Client: The target is an ABM domain-containing protein from Nectriaceae, possibly a single domain of it: MPVTEFALLQLKPVYSKADFIEILRESLAIQDQWVREHQPHLLQDKPYDKLSAFYVQISDSPCLLINATWDTPEGHGEWLQSAENKSVFAKLAEYVADVSDSVVVFHMEPAAGSEAELRGDIFTQELSFSVCRISVNASQKESLLEKYRSIEAQARIANPNSRVWAGWRIEKDGDAEELVIFWSQGVLDTQLDGLLSIPDAEHELRQFQNVE

The starting design is a 93-residue minibinder: MNKKELKEIYKEFLADDYDDPTDEQLEVLAAILGIKKTDDGMYYYDDEEYTREEFKKEFKKHQHPFRVRFRIVFSARGFSPDDDDDDDFRRRR

Co-folded model of the target and the binder:
Amino acid sequence: MPVTEFALLQLKPVYSKADFIEILRESLAIQDQWVREHQPHLLQDKPYDKLSAFYVQISDSPCLLINATWDTPEGHGEWLQSAENKSVFAKLAEYVADVSDSVVVFHMEPAAGSEAELRGDIFTQELSFSVCRISVNASQKESLLEKYRSIEAQARIANPNSRVWAGWRIEKDGDAEELVIFWSQGVLDTQLDGLLSIPDAEHELRQFQNVE
Amino acid sequence: MNKKELKEIYKEFLADDYDDPTDEQLEVLAAILGIKKTDDGMYYYDDEEYTREEFKKEFKKHQHPFRVRFRIVFSARGFSPDDDDDDDFRRRR
């Protein structure tokens, strides 16, 4: 079953955005070549899309968000250990903050009611979009899902073209469950309070834009 | 190497007061980063062969990129630097 990569990298507070974008473009080209050689089926029937999409957080202390679809977490691991990834990352790492929690990488499976996988290009035409990570105890997983589905249904009634997607983090850390929700600007804004007020839940809310 | 041992190496390597890796840590770091060790005990990196001591100098020279790449590889495997045995659901990432 395909999985969606969620990679969140804290950027240094000061950097050349123009130079960074050039490195991201080079990275995509190198990854595309590697995928064509080693996992060509991932690009099949995608005449113009790259495997990965890059987004930058709208913040004074921005993160880079990377989304990509892989067959398995292990398939993504093959790329992470390649010589090509090593060459790309020698340049990219200079933009990443040197703190212990500067990097979050995991994979997601679609939550019930979401599309099969989050495609990297789904939000590229948006001015901005939001991402919320919500961590709950495993006993609250079904309750969180039911709240999300209710809110998603309300959003689709109000605007049938709403872009909303949610996925469950696959890599478990103890008995916590993490739901990651993506939505177009303005779609869930008024309904979010119900999701963010769950007792003993933790959440992160970030806003992103396409890298151009 | 088991998951517990890898987690300890991960925590030690990311510590702010980290200095030089032990021989055992260097072996694990090199393996995780895809850096090959030749049959005669040299480290193959950037199309060059290095002795252990020469490679430790290269590692220090490029420490930031190596640490970032290490964080990425370990995070993708489900490790967290702040993970503990009590697994508080308030601990995320």

Where do they meet?

Consultant: Mainly along the binder's third helix. It lies across a hydrophobic target patch formed by Leu80, Phe89, Val96, Val103 and Val105, with target Lys86 and Asp98 nearby. All structures and outcomes here are model predictions, so experiments might tell a different story.

Client: What does p.Ile72Asn do in that helix?

Consultant: The modelled interaction gets much weaker. Binder Ile72 rests against target Leu80, Phe89 and Val103, whereas the mutant cannot be placed reliably. A polar amide probably suits this greasy patch poorly. The starting design remains the parent, the best design so far, on which each mutant is built.

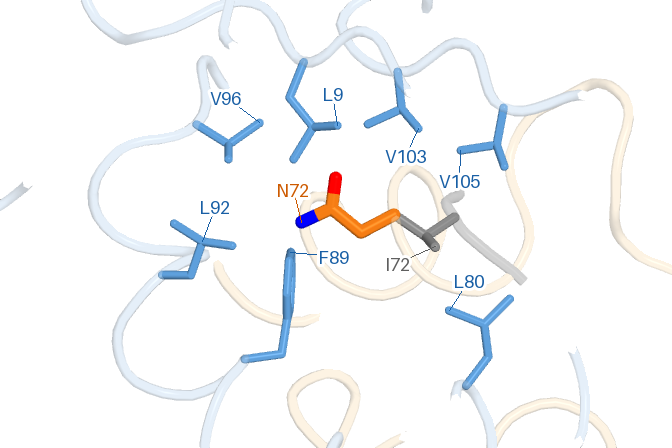
p.Ile72Asn on the parent's pose, with the old side chain gray, the new one orange and target residues, including Leu80, Phe89 and Val103, blue. The close-ups each come from a single predicted structure, whose polar contacts are dashed; the description keeps to bonds found in a majority of the models.

Client: And p.Arg93Asn, at the binder's C-terminus?

Consultant: Predicted affinity is essentially unchanged. Neither side chain keeps a contact with the target, and the mutation is left behind.

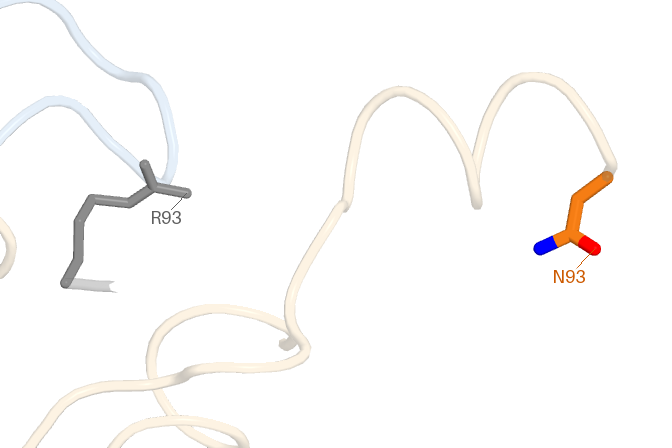
p.Arg93Asn, with no target residue close enough to draw.

Client: What about p.Ile32Leu/p.Phe89Val/p.Arg90Leu?

Consultant: It scores level with the parent and is not kept. In the binder's second helix, Ile32 grazes target Gln81, while Leu32 makes a backbone hydrogen bond to it. In the fourth helix, position 89 stays unengaged, Leu90 gives up arginine's salt bridge to target Glu202, and binder Asp85 comes near the similarly charged target Asp173. These effects may cancel, or each may be small.

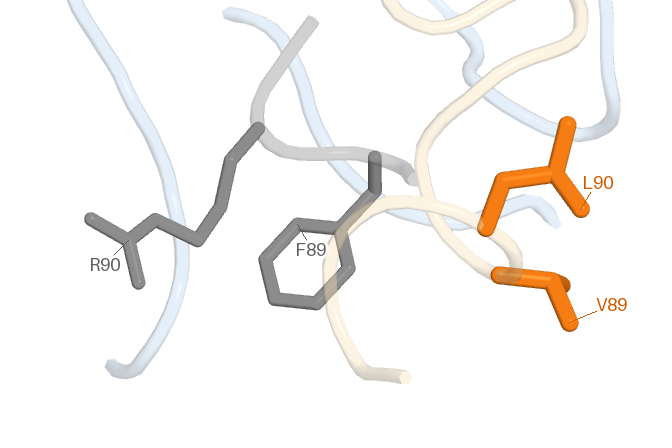
p.Phe89Val/p.Arg90Leu, with no target residue within drawing range.

Client: Back in the third helix, how does p.His64Ile fare?

Consultant: Predicted affinity decreases. Binder His64 lies against target Lys12 and Asp98 and hydrogen-bonds to the backbone of Ala93 and Val96. The mutant's placement is uncertain, but an isoleucine side chain cannot make those bonds, which plausibly explains the loss.

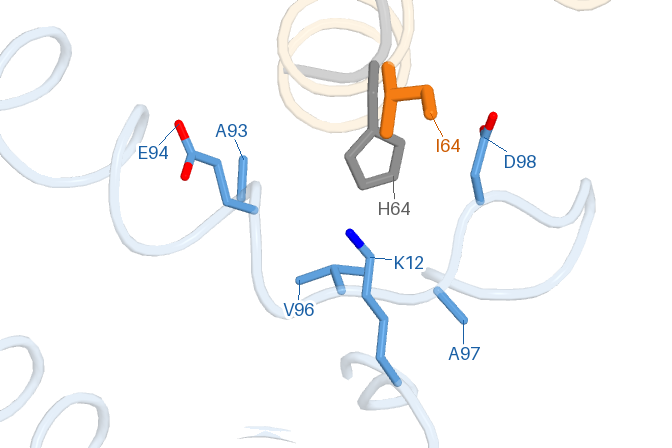
p.His64Ile beside target Lys12, Ala93, Val96 and Asp98.

Client: And p.Arg71Asn, two turns along?

Consultant: The modelled interaction holds steady, so the parent stays. Binder Arg71 forms a salt bridge with target Asp98, hydrogen-bonds to the Val99 backbone and touches Val103. Asn71 keeps only the Val103 contact. The lost polar bonds may gain little over contact with water.

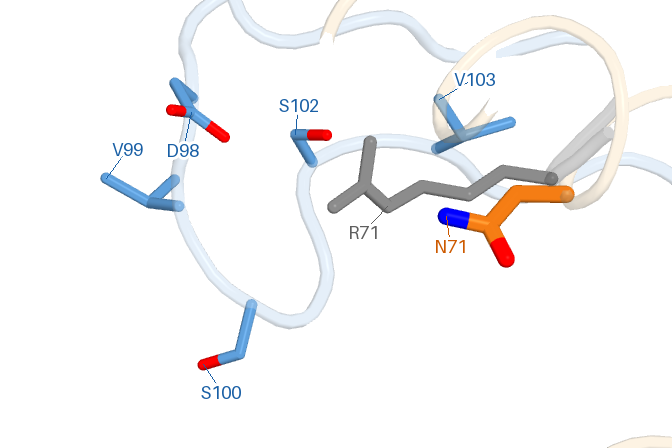
p.Arg71Asn with target Asp98, Val99 and Val103.

Client: What happens with the charge reversal p.Arg77Glu?

Consultant: That mutant scores below the parent. Arg77, in the binder's third helix, only brushes target Gln81, and no dependable pose emerges with glutamate. So slight a contact does not explain the decline.

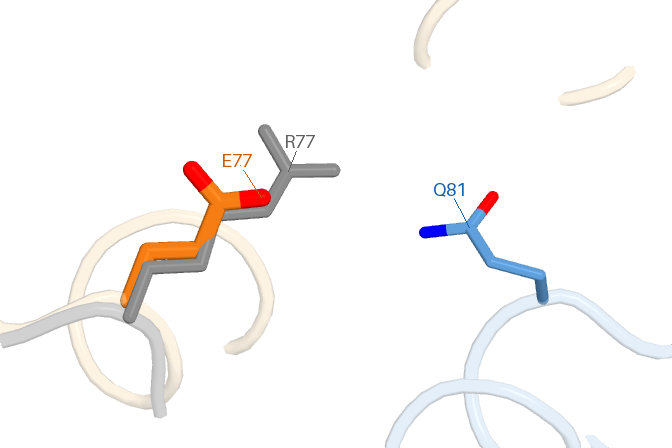
p.Arg77Glu near target Gln81.

Client: How about p.Asp87Glu, in the fourth helix?

Consultant: There is no real change in predicted affinity. The pose shifts, but neither acidic side chain settles against the target, and the parent stands.

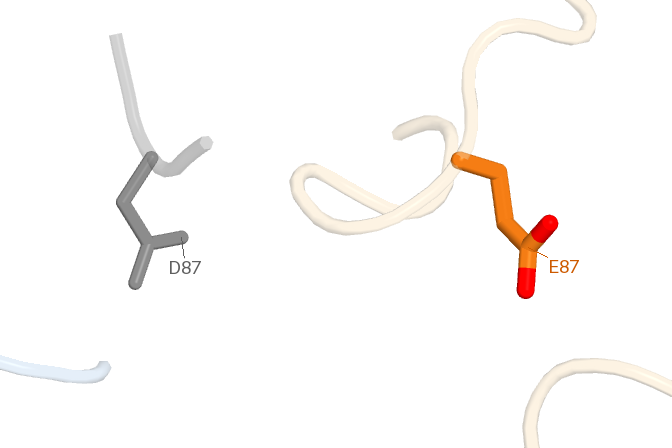
p.Asp87Glu, with no target residue near enough to show.

Client: And p.Phe89Met, in the same helix?

Consultant: It scores about the same as the parent and is set aside. Binder position 89 has no lasting target contact with either residue. The salt bridge from binder Arg71 to target Asp98 disappears, again suggesting that it is dispensable.

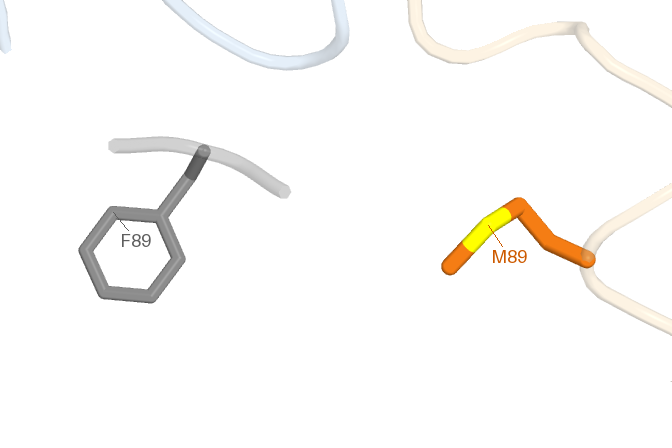
Binder p.Phe89Met, with no target residue in range.

Client: What does p.Pro65Ala do in the third helix?

Consultant: The modelled interaction gets stronger, and this mutant becomes the parent. Binder Pro65 skims target Phe89, Ala93 and Glu94, and alanine skims just the first two. Elsewhere, binder Pro81 now meets target Ser100. The local contacts explain little, but proline lacks a backbone amide hydrogen and restricts geometry, so alanine may let the helix sit more comfortably.

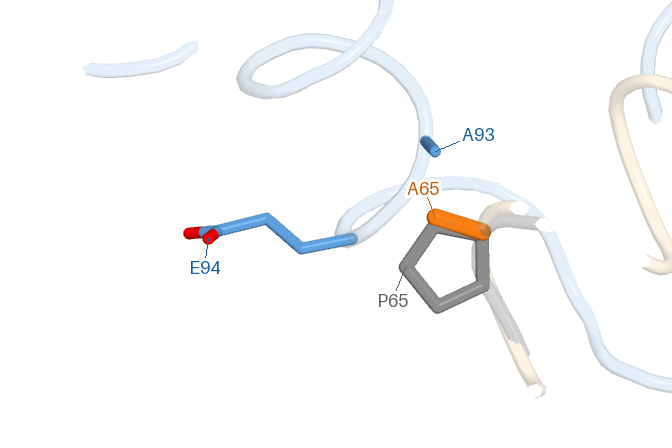
p.Pro65Ala beside target Ala93 and Glu94.

Client: And p.Arg69Leu, one turn further on?

Consultant: Predicted affinity increases, so Leu69 is carried forward. Binder Arg69 hydrogen-bonds to target Asn85 and the Leu80 backbone, and leans on Lys86 and Phe89. Leucine retains only Phe89. However, binder Leu33 gains a backbone hydrogen bond to target Lys86, binder Ile35 settles against that lysine, and binder Ile72 reaches target Val105. A compact nonpolar residue probably suits the aromatic ring and lets its neighbours close in.

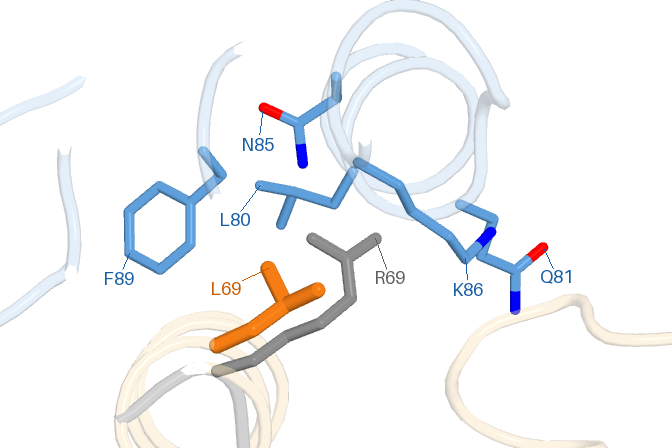
p.Arg69Leu among target Leu80, Asn85, Lys86 and Phe89.

Client: What comes of p.Arg71Asn/p.Val73Ile/p.Arg92Leu?

Consultant: It scores above the parent, and all three mutations are kept. Binder Asn71 again drops the bonds to target Asp98 and Val99 while staying on Val103. Binder Ile73, like the smaller valine, touches target Leu80. In the fourth helix, Leu92 replaces an unengaged arginine and lies against target Arg133, Ser135, Glu178, Glu202, His203 and Glu204, with a backbone hydrogen bond to Glu202. Binder Arg90 also meets target Asp200, while binder Ser75 loses its bond to the target Val105 backbone. Better packing may be responsible, but no single mutation can take the credit.

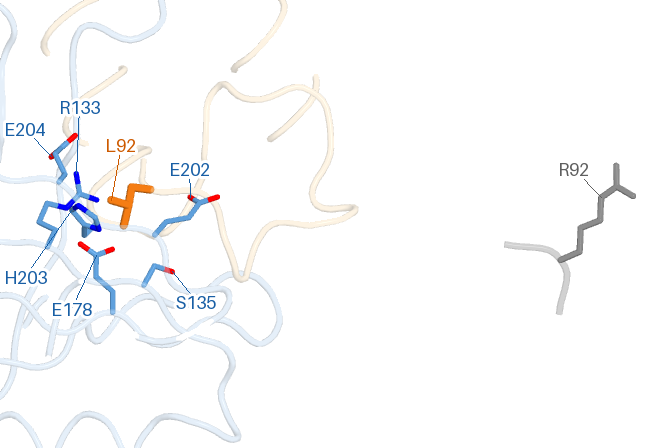
p.Arg92Leu with target Arg133, Ser135, Glu178, Glu202, His203 and Glu204.

Client: And p.Ser75Lys/p.Asp85Gly/p.Arg90Leu?

Consultant: Predicted affinity stays about where it is, and the parent is retained. In the third helix, Lys75 trades serine's contact with target Val105 for packing against Val103 and a hydrogen bond to its backbone. Binder Gly85 removes a negative charge near target Asp173, and Leu90 loses arginine's contact with target Asp200. Binder Ala76 also leaves target Val105, and Leu92 leaves target Arg133 and Ser135. Gains and losses may balance.

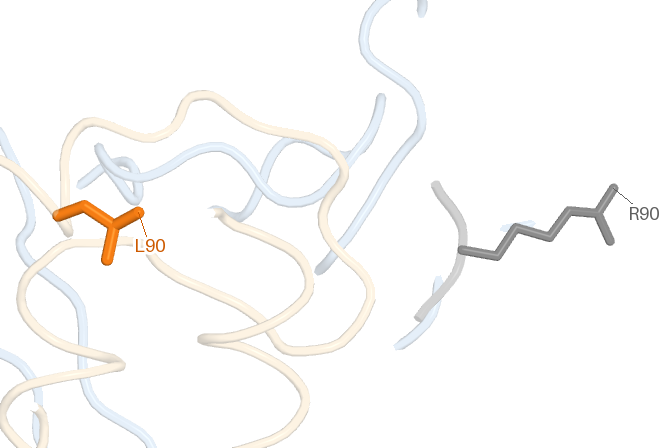
p.Arg90Leu, with no target residue close enough to appear.

Client: How does p.Arg77Tyr compare?

Consultant: The modelled interaction gets far weaker. Where arginine grazes target Gln81, tyrosine presses against target Gly77, and the pose shifts. Binder Ile32 loses its backbone hydrogen bond to Gln81, and binder Ala76 and Arg90 part from target Val105 and Asp200, respectively. The new contact seems a poor substitute for whatever arginine provides.

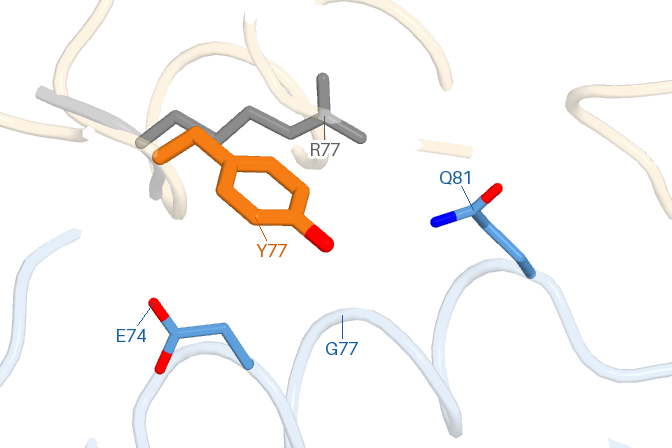
p.Arg77Tyr near target Glu74, Gly77 and Gln81.

Client: What about p.Val68Ile, also in the third helix?

Consultant: It roughly ties with the parent, so valine stays. Both side chains sit against target Phe89 and Val96, though binder Ala76 loses touch with target Val105 in the mutant. The patch apparently tolerates the extra carbon without rewarding it.

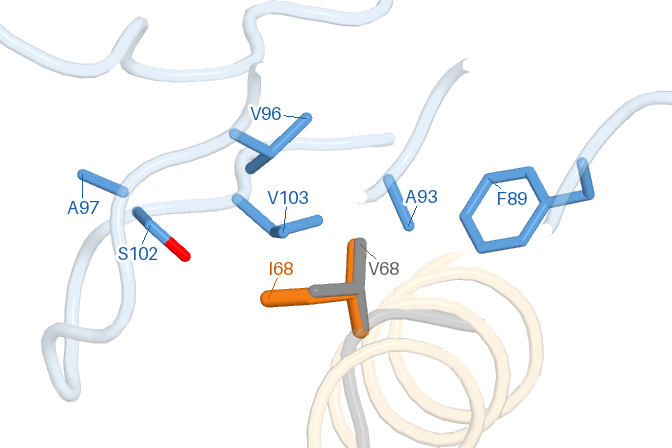
p.Val68Ile among target Phe89, Ala93, Val96 and Val103.

Client: And p.Ala76Leu, along that same face?

Consultant: Predicted affinity decreases sharply. Binder Ala76 touches target Val105, while leucine also reaches target His76 and Phe106, and binder Ser75 regains its bond to the Val105 backbone. But binder Ile72, Ile73 and Arg90 lose target Leu9, Leu80 and Asp200, respectively. The larger side chain may prop the helix away from the hydrophobic patch, adding contacts at the expense of more useful ones.

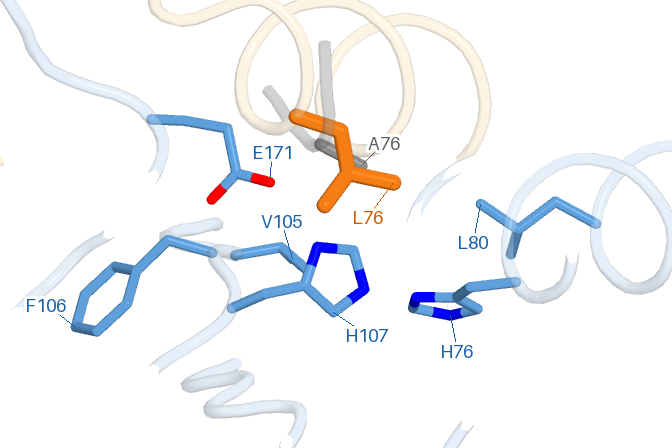
p.Ala76Leu with target His76, Leu80, Val105 and Phe106.

Client: What does p.Arg77Val do?

Consultant: This mutant scores far below the parent. Valine loses arginine's light touch on target Gln81 and finds no stable partner, while binder Ala76 and Arg90 again separate from target Val105 and Asp200. Acidic, aromatic and small nonpolar replacements all do worse, so Arg77 may contribute through its charge or by supporting the binder's own structure.

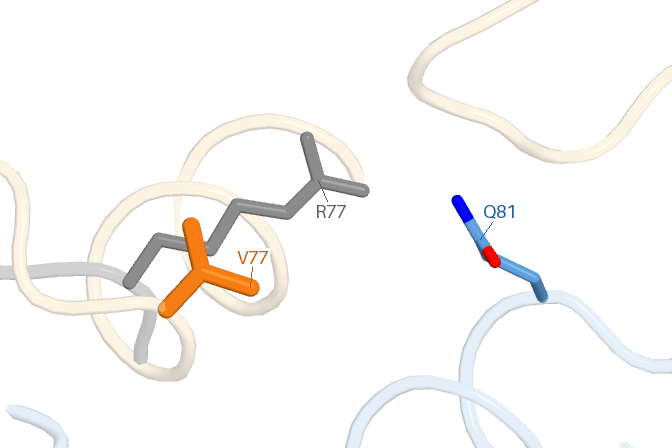
p.Arg77Val beside target Gln81.

Client: And p.Ser75Lys by itself?

Consultant: The modelled interaction gets stronger, making this the new parent. Binder Ser75 touches target Val105, whereas lysine lies along Val103 and hydrogen-bonds to the backbones of Ser100 and Val103. Binder Ala65 gains target Ala90, although binder Ala76, Arg90 and Leu92 lose target Val105, Asp200 and Arg133, respectively. Lysine's long stem probably covers the valine while its amino group reaches backbone carbonyls. Since the earlier triple mutant with Lys75 has the same parent, p.Asp85Gly/p.Arg90Leu together appear to cancel this benefit.

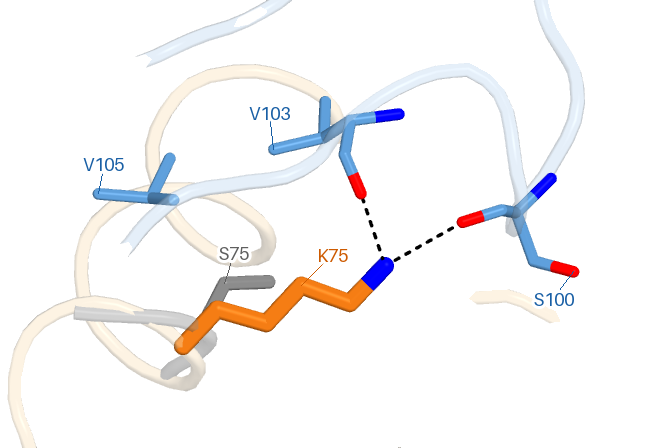
p.Ser75Lys with target Ser100, Val103 and Val105.

Client: Which design comes out best overall?

Consultant: The one carrying p.Pro65Ala/p.Arg69Leu/p.Arg71Asn/p.Val73Ile/p.Ser75Lys/p.Arg92Leu. It scores far above the start, and its interface is predicted with confidence. Its sequence is: MNKKELKEIYKEFLADDYDDPTDEQLEVLAAILGIKKTDDGMYYYDDEEYTREEFKKEFKKHQHAFRVLFNIIFKARGFSPDDDDDDDFRRLR

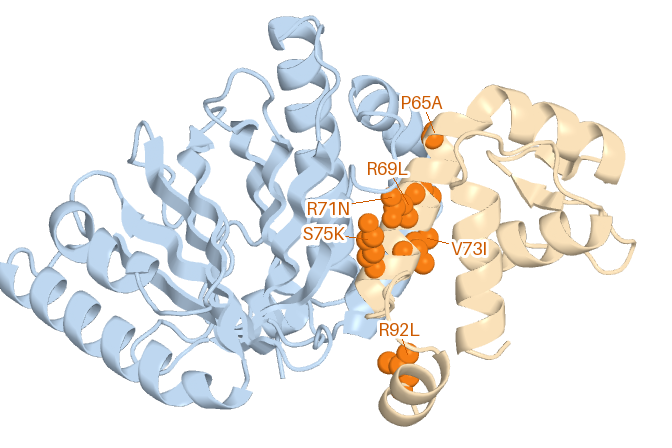
The final complex, with the target pale blue, the binder pale orange and side chains that differ from the start as orange spheres.

Client: So what does this target want from a binder?

Consultant: The predictions favor a helix with a closely fitting nonpolar face. Binder Ile72 is central, touching target Leu9, Leu80, Phe89, Val103 and Val105. Around it, valine or isoleucine at 68 and leucine at 69 cover target Phe89, and Ile73 meets target Leu80. Alanine suits positions 65 and 76.

At the edges, they favor polar side chains that reach the target backbone: binder His64 for Ala93 and Val96, and binder Lys75 for Ser100 and Val103. Binder Arg67 pairs with target Asp98, while position 71 accepts arginine or asparagine. Binder residues 32 to 35 add contacts at target Gln81 and Lys86. The fourth helix looks less dependable, as even Leu92 is absent from the final design's steady contacts.

The predictions argue against asparagine at 72, isoleucine at 64, proline at 65, arginine at 69 and leucine's bulk at 76. They also favor leaving binder Arg77 alone, however little of the target it appears to touch.